Nanobody mutants against a DUF6998 protein

The target is a DUF6998 domain-containing protein from Bacillaceae: MYETTNNSFGESDDLRAIRKFSNSIADLKKRSIIKTKNIVGDIGESLAIRHYNKDSQLPNLENMPIGTKYFDAKSEDGNRYTIKTITGKTTGVFNGLNAPNSKIPEEKKFDYVIIVVLDPNDFSPQVIYEISWDNFLVHKRWNRSKNTWSLSLTKRLKEDAEIRYGLSI

The starting nanobody, numbered sequentially along its chain: QLQLVESGGGLVQAGGSMRLSCAASRNIQTLEVGWHRQAPGKQRELVAMIIRERTDYADSVKGRFTISRDNTKNTVYLQMNSLKVEDTAVYYCAAYYPLSDRYYWGQGTQVTVSS

Predicted starting complex, target first:
């Protein structure tokens, strides 16, 4: 059963909503949750790390310093996690990987990918997937126009992923 | 869309036992799932909760109630033993998303314990 949202009544509900958003952004910046111009990415990273650290069945994650290449968090047992936040079906870019058809074995840049999926309408977290390095290599896709690798949430990728929060989409 | 359907409620004598079932339309092993109850004139309260392998209980039911899960059937159970008149309430199954503070509730099932 879904909860319905209450509508506010007043002179300008749009302005009230914008002010609430602005106040929340300021608070998140004060708390050092939002650190870059990639607000959605920063929020998703914070949500993922918080979830892992609260769940006793998941490893605790420590944020890496801003500017760290290739991964965003490290578990206490030494595994490296890159965290991608999306509202659609395709991640942003994965840097530092071999070009397509390279004969050189891929140098491991991280041990896991975490994908945080947010609802595109209200940015509430829907699901968190975890994908191993080996499955990342199987599912990565080349974008010729950007010369970059990414992941798309296909049925096959989701079948190879672990669900760490929420329900698969 | 997640749906929860409760069953198993009814009338039982004090000292008796009853098992409630909550059938989910999807696999919910990655969610916090719990039983809540609401007695007449009282606020709804958490009775028992299960997340993965961890369980937790309200003090008033510890040792008498057991929450369990069968993930192959997408079903969560509440086994209630040594029932007391004070256990009379509408019992609700809920799935909880902590990152969004969102609950998905069942319709509730009445449990009435007669003396």
């Amino acid at each position: 059963m879904y909860e319905t949202t209450n509508n506010s009544f007043g002179e300008s509900d749009d302005l009230r909503a914008i002010r609430k958003f602005s106040n929340s952004i300021a608070d998140l910046k004060k708390r050092s949750i939002i650190k870059t111009k990639n607000i959605v990415g920063d929020i998703g990273e914070s949500l993922a790390i918080r979830h892992y650290n609260k769940d006793s069945q998941l490893p605790n994650l420590e944020n890496m310093p801003i500017g760290t290449k290739y991964f965003d968090a490290k578990s206490e047992d030494g595994n490296r996690y890159t965290i991608k936040t999306i509202t659609g079906k395709t991640t942003g870019v994965f840097n530092g990987l071999n070009a397509p058809n390279s004969k050189i074995p891929e140098e491991k840049k991280f041990d896991y990918v975490i994908i945080v999926v947010l609802d595109p309408n209200d940015f509430s977290p829907q699901v968190i997937y975890e994908i191993s390095w080996d499955n990342f290599l199987v599912h990565k896709r080349w974008n010729r126009s950007k010369n970059t690798w990414s992941l798309s949430l296909t049925k096959r990728l989701k079948e190879d992923a672990e669900i760490r929060y929420g329900l698969s989409i | 869309q997640l749906q929860l359907v409760e069953s198993g409620g009814g009338l039982v004598q004090a000292g008796g036992s009853m098992r409630l079932s909550c059938a989910a339309s999807r696999n919910i092993q990655t969610l916090e799932v719990g039983w809540h109850r609401q007695a007449p004139g009282k606020q709804r309260e958490l009775v028992a909760m299960i997340i993965r392998e961890r369980t937790d209980y309200a003090d008033s039911v510890k040792g008498r109630f057991t929450i369990s899960r069968d993930n192959t059937k997408n079903t969560v159970y509440l086994q209630m033993n040594s029932l007391k008149v004070e256990d009379t309430a509408v019992y609700y199954c809920a799935a909880y998303y902590p990152l969004s503070d969102r609950y998905y509730w069942g319709q509730g099932t009445q449990v009435t314990v007669s003396s």

All structures and effects on binding described here are computed predictions, not laboratory measurements.

Does the I51W mutant retain, exceed or fall short of the binding of the starting nanobody?

Result: It is predicted to fall far short. Binder Ile51, in CDR2, has no consistent contact with the target, and with tryptophan there the nanobody cannot be placed reliably. No lost contact explains this, though the bulky ring may be hard to accommodate in this particular sequence. The starting nanobody remains the current lead.

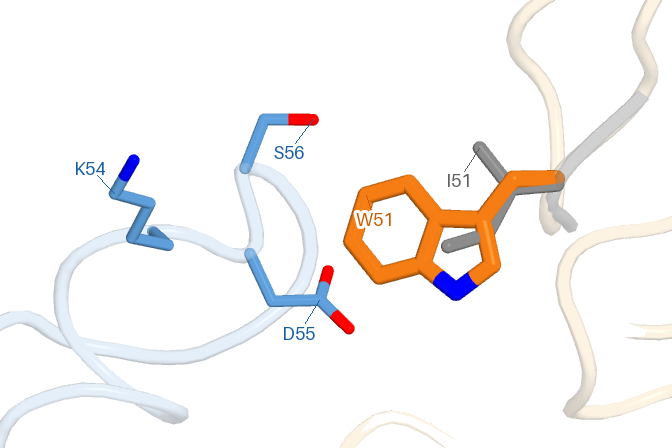
I51W is overlaid on the earlier pose, with the old side chain in gray, the new one in orange and target Lys54, Asp55 and Ser56 in blue. These views use one predicted model apiece and draw its polar contacts as dashes; the description keeps to bonds found in a majority of the models.

Compare the Y104A mutant with the current lead: which binds the target more tightly?

Result: The current lead does, by a wide predicted margin. Binder Tyr104, in CDR3, makes no lasting target contact, yet trimming it to alanine leaves no convincing complex. The ring may support the nanobody's own loop, but the contacts offer no explanation.

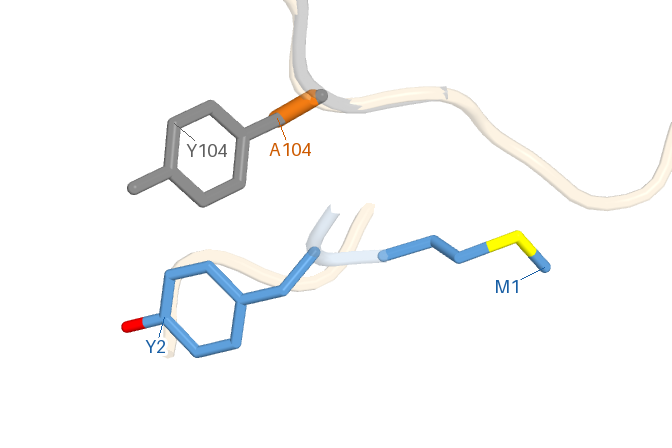
Y104A is overlaid on the earlier pose, with target Met1 and Tyr2.

If we make T30G and P98L, do we lose affinity?

Result: Yes, predicted affinity falls. In the lead, binder Thr30 in CDR1 rests against target Ile163 and hydrogen-bonds to the Gly166 backbone, while binder Pro98 in CDR3 lies against target Tyr165. The mutant's placement is uncertain. Glycine lacks threonine's hydroxyl and methyl groups, and leucine changes the shape presented to the tyrosine, so either could contribute.

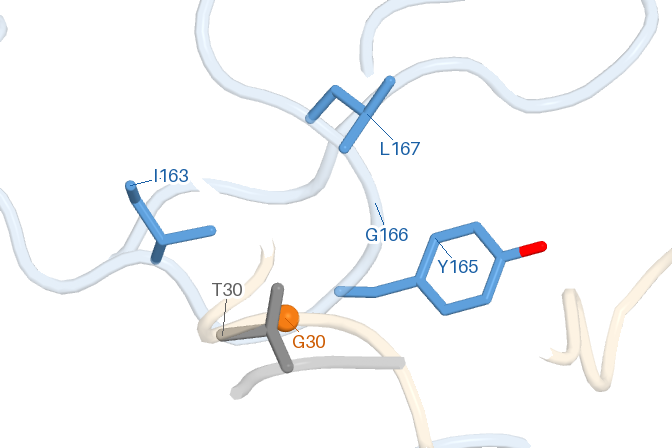
T30G is shown with target Ile163, Tyr165, Gly166 and Leu167.

Evaluate R26E with Y97F: better binder, worse binder or equivalent?

Result: A better binder, as modelled. In CDR1, binder Glu26 keeps the arginine's contact with target Leu167 but gives up its hydrogen bond to the Ser168 backbone. In CDR3, binder Phe97 meets target Tyr165 and Gly166, as the tyrosine did, and also reaches Leu167. The nanobody shifts, bringing its framework Leu2 against target Leu167 and moving its Thr30 from target Ile163 to Arg164. Fuller nonpolar packing around Leu167 may explain the gain, though neither substitution can be credited alone. This mutant becomes the current lead.

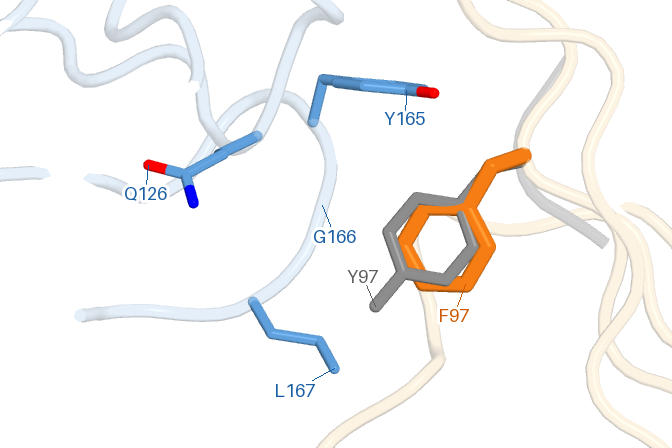
Y97F is shown with target Gln126, Tyr165, Gly166 and Leu167.

Does binding survive E53D intact?

Result: Yes, predicted binding is about the same. Binder Glu53, in CDR2, only grazes target Gln57, and the shorter aspartate brushes Ser56 and Gln57. Keeping the charge at such a lightly engaged position seems to change little. The substitution is not carried forward.

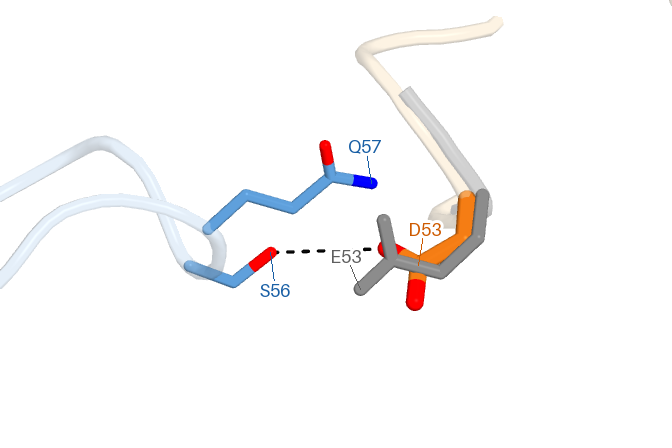
E53D is shown with target Ser56 and Gln57.

Is the nanobody a worse binder than the current lead after T30Y and R102D?

Result: Yes, it is predicted to bind far worse. Binder Thr30 sits against target Arg164 and Tyr165 and bonds to the Gly166 backbone. Binder Arg102, in CDR3, forms a salt bridge with target Asp122 and a hydrogen bond with Ser124. The mutant has no dependable bound arrangement. Tyrosine may crowd the threonine's site, and aspartate would put a negative charge near a target acid.

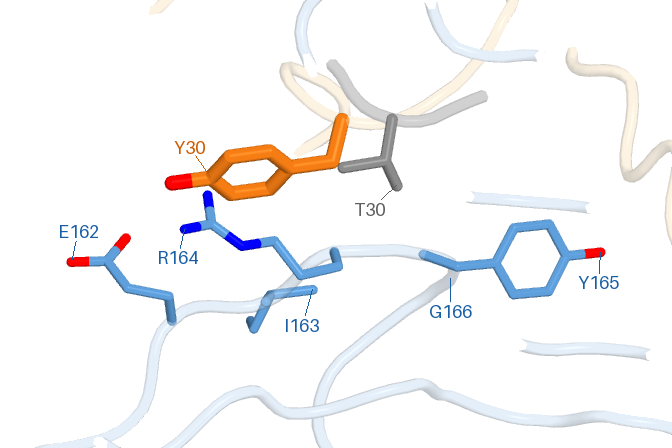
T30Y is shown with target Ile163, Arg164, Tyr165 and Gly166.

Does the mutant with L31N and L99I retain, exceed or fall short of the binding of the current lead?

Result: It falls far short in the prediction. Binder Leu31, in CDR1, only skims target residues 165 to 167. Binder Leu99, in CDR3, nestles among target His51, Pro125 and Tyr165, and its backbone hydrogen-bonds to Tyr165. No clear binding mode emerges for the mutant. Isoleucine branches next to the backbone and may spoil that fit, although the polar asparagine could also be responsible.

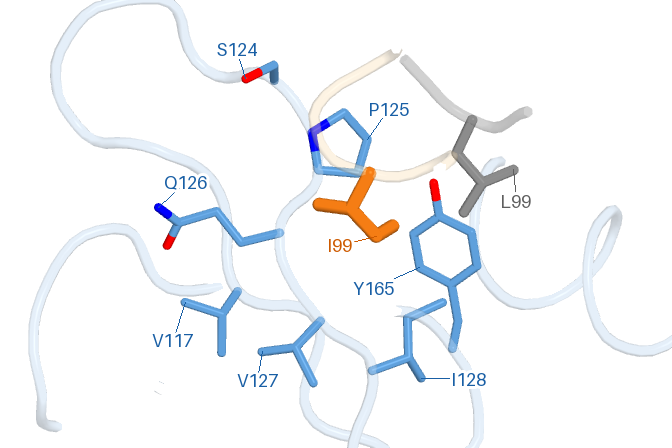
L99I is overlaid on the earlier pose, with target Pro125, Ile128 and Tyr165 among its neighbors.

Compare the R52H mutant with the current lead: which binds more tightly?

Result: Neither; their predicted binding looks equivalent. Binder Arg52, in CDR2, forms a salt bridge with target Asp55 and both touches and hydrogen-bonds to Gln57. Histidine lies against both and hydrogen-bonds to Asp55. Elsewhere, binder Thr30 regains target Ile163 and binder Ser100 settles against target Pro125. These contacts may offset the lost salt bridge. The lead keeps Arg52.

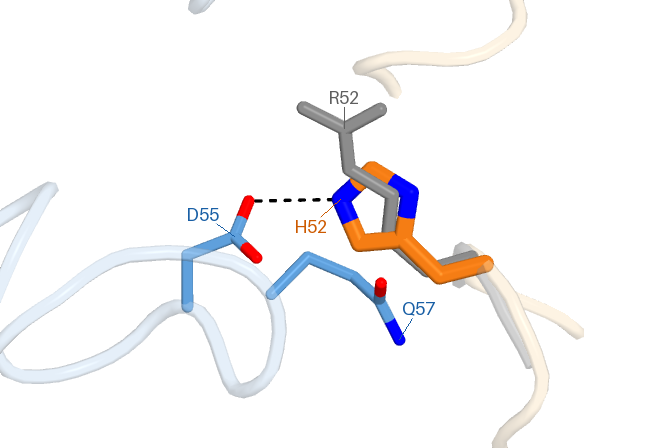
R52H is shown with target Asp55 and Gln57, the old binder overlaid on the new pose.

If we make L31M and R102H, do we lose affinity?

Result: Yes, computed affinity falls sharply. The lead's light contact through Leu31 and its Arg102 bonds to target Asp122 and Ser124 give way to a poorly defined complex. Histidine is shorter than arginine and mostly uncharged, so it probably cannot keep the salt bridge. Methionine remains nonpolar, but its effect cannot be separated out.

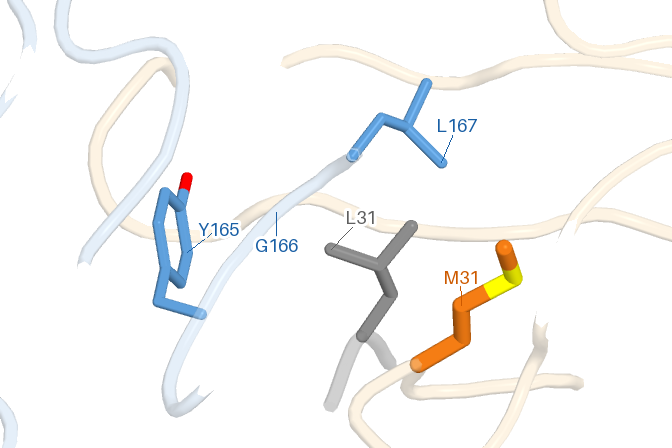
L31M is shown with target Tyr165, Gly166 and Leu167.

Evaluate L31I with L99D: better binder, worse binder or equivalent?

Result: A much worse binder, by prediction. The mutant finds no trustworthy position on the target. Aspartate would bring a charge to where binder Leu99 meets the rings of target His51, Pro125 and Tyr165, and shielding a charge from water is costly. That is a plausible cause, though isoleucine at the loosely engaged binder position 31 may add to it.

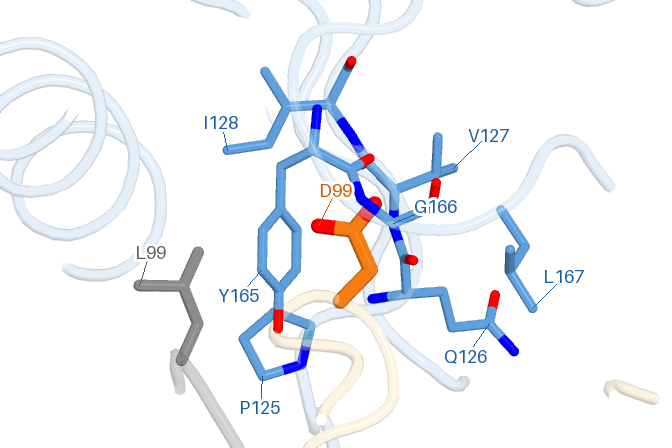
L99D is overlaid on the earlier pose, with target residues including Pro125, Ile128 and Tyr165.

Does binding survive T30Y and R52L intact?

Result: No, it is expected to weaken greatly. The complex is again unresolved. Leucine cannot reproduce the polar bonds from binder Arg52 to target Asp55 and Gln57, and tyrosine is probably too long to bond to target Gly166 as binder Thr30 does. Both mutants carrying T30Y fare badly, which casts suspicion on it without isolating it.

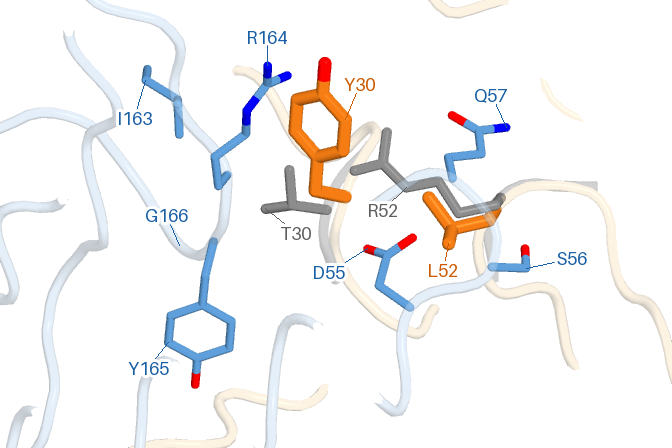
T30Y and R52L are overlaid on the earlier pose, with target residues 55 to 57 and 163 to 166.

Is the nanobody a worse binder than the current lead after F97Q and P98F?

Result: Yes, its modelled binding is far worse. Binder Phe97 covers target Tyr165, Gly166 and Leu167, and binder Pro98 also leans on Tyr165. The mutant cannot be positioned with confidence. Glutamine removes an aromatic surface, while a large ring one position along may crowd or reshape CDR3.

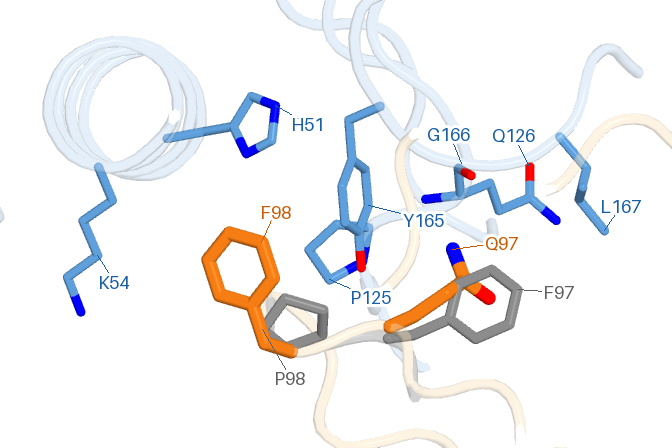
F97Q and P98F are overlaid on the earlier pose, with target residues including His51, Pro125, Tyr165 and Leu167.

Does the mutant with I51W and P98S retain, exceed or fall short of the binding of the current lead?

Result: It is predicted to exceed it. Where isoleucine made no consistent contact, binder Trp51 lies against target Lys54 and Asp55. Binder Ser98 trades proline's packing on target Tyr165 for a backbone hydrogen bond to it, while binder Arg102 loses its hydrogen bond to target Ser124. This mutant becomes the current lead.

Recall that I51W alone fares far worse in the starting nanobody. Serine frees the backbone and restores the amide hydrogen that proline lacks, which might let the interface adjust to tryptophan. However, R26E and Y97F are now present too, so the difference cannot be assigned to P98S alone.

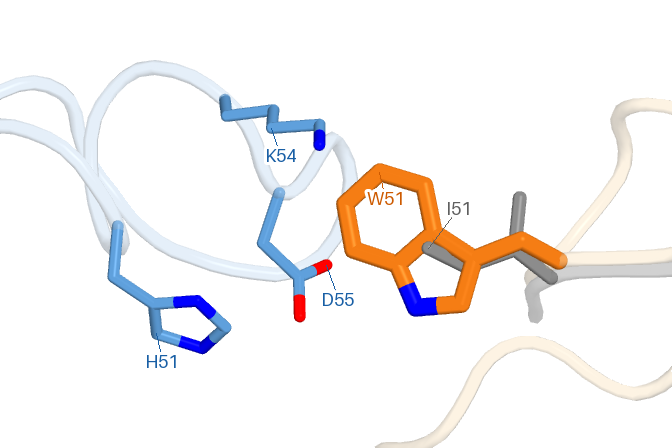
I51W is shown with target His51, Lys54 and Asp55.

Compare the mutant carrying E26K and L99V with the current lead: which binds more tightly?

Result: The current lead is predicted to, by far. Binder Glu26 touches target Leu167 and binder Leu99 fits against target His51, Pro125 and Tyr165, whereas the mutant has no settled placement. Valine is shorter than leucine and, like isoleucine, branches beside the backbone, so it may fill the site poorly. The charge reversal at binder position 26 could matter as well.

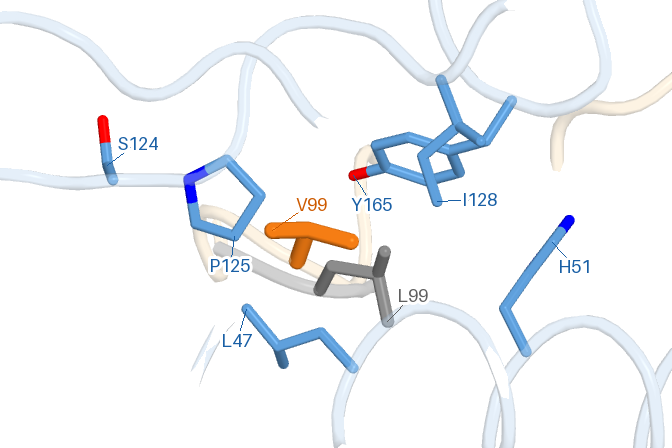
L99V is overlaid on the earlier pose, with target residues including Leu47, His51, Pro125 and Tyr165.

If we make I28W, do we lose affinity?

Result: No, we gain predicted affinity. Binder Ile28, in CDR1, makes only glancing contact with target Leu167, and so does tryptophan, so the contacts do not explain the gain. The larger ring might steady the loop itself. This mutant becomes the current lead.

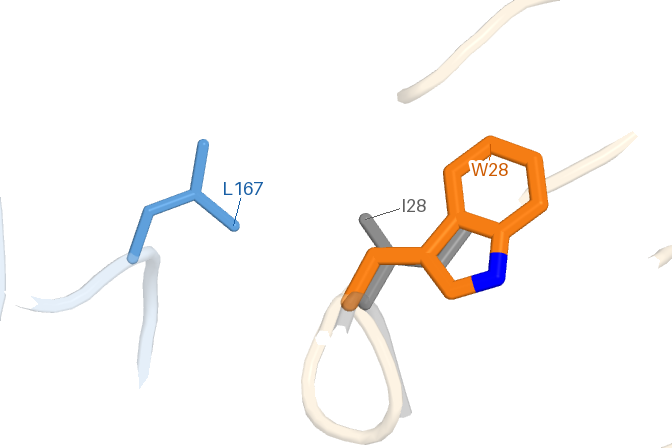
I28W is shown with target Leu167, the old binder overlaid on the new pose.

Evaluate S100D: better binder, worse binder or equivalent?

Result: A far worse binder, as computed. Binder Ser100, in CDR3, lightly touches target Arg19, Ser124, Pro125 and Tyr165, and aspartate leaves no credible complex. Despite the nearby arginine, a larger, charged group may be hard to fit beside binder Leu99. The lead keeps serine.

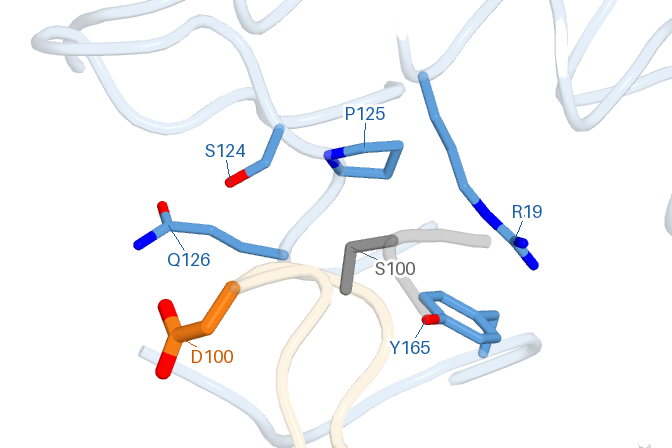
S100D is overlaid on the earlier pose, with target Arg19, Ser124, Pro125, Gln126 and Tyr165.

The best design of the series carries R26E, I28W, I51W, Y97F and P98S, and is predicted to bind far better than the start: QLQLVESGGGLVQAGGSMRLSCAASENWQTLEVGWHRQAPGKQRELVAMIWRERTDYADSVKGRFTISRDNTKNTVYLQMNSLKVEDTAVYYCAAYFSLSDRYYWGQGTQVTVSS

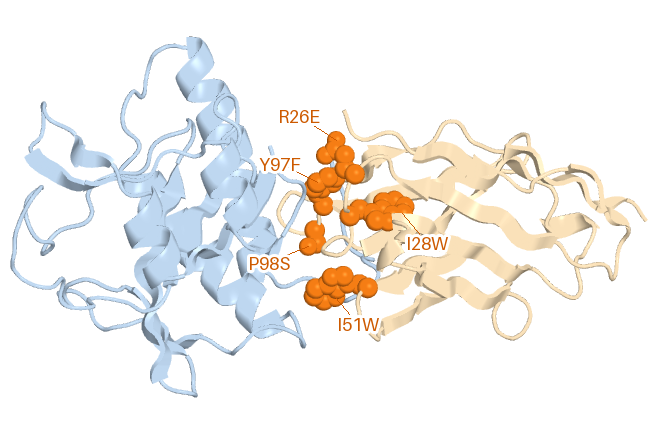
The final complex shows the target in pale blue and the binder in pale orange, with side chains that differ from the start as orange spheres.

The predictions favor a binder that gathers around target Tyr165, Gly166 and Leu167. Binder Leu2, Leu31 and Phe97 supply nonpolar surface there, the small, polar Thr30 bonds to the target backbone, and binder Ser98 and Leu99 bond to Tyr165 through their own backbones. The Leu99 side chain fits against target Leu15, Pro125 and Tyr165.

Around this patch, the favored design pairs opposite charges: binder Arg52 with target Asp55, binder Asp101 with target Arg19, and binder Arg102 with target Asp122. Histidine serves about equally well at binder position 52. Tryptophan is favored at binder position 28 and, in the company of the other retained substitutions, at 51, where it meets target Phe9, Lys54 and Asp55.

On the binder, the predictions argue most directly against aspartate at 100, alanine at 104 and tryptophan at 51 on its own. Less certainly, because the evidence comes from paired substitutions, they discourage replacing Thr30, Leu31, Leu99 or Arg102, or losing the aromatic ring at 97.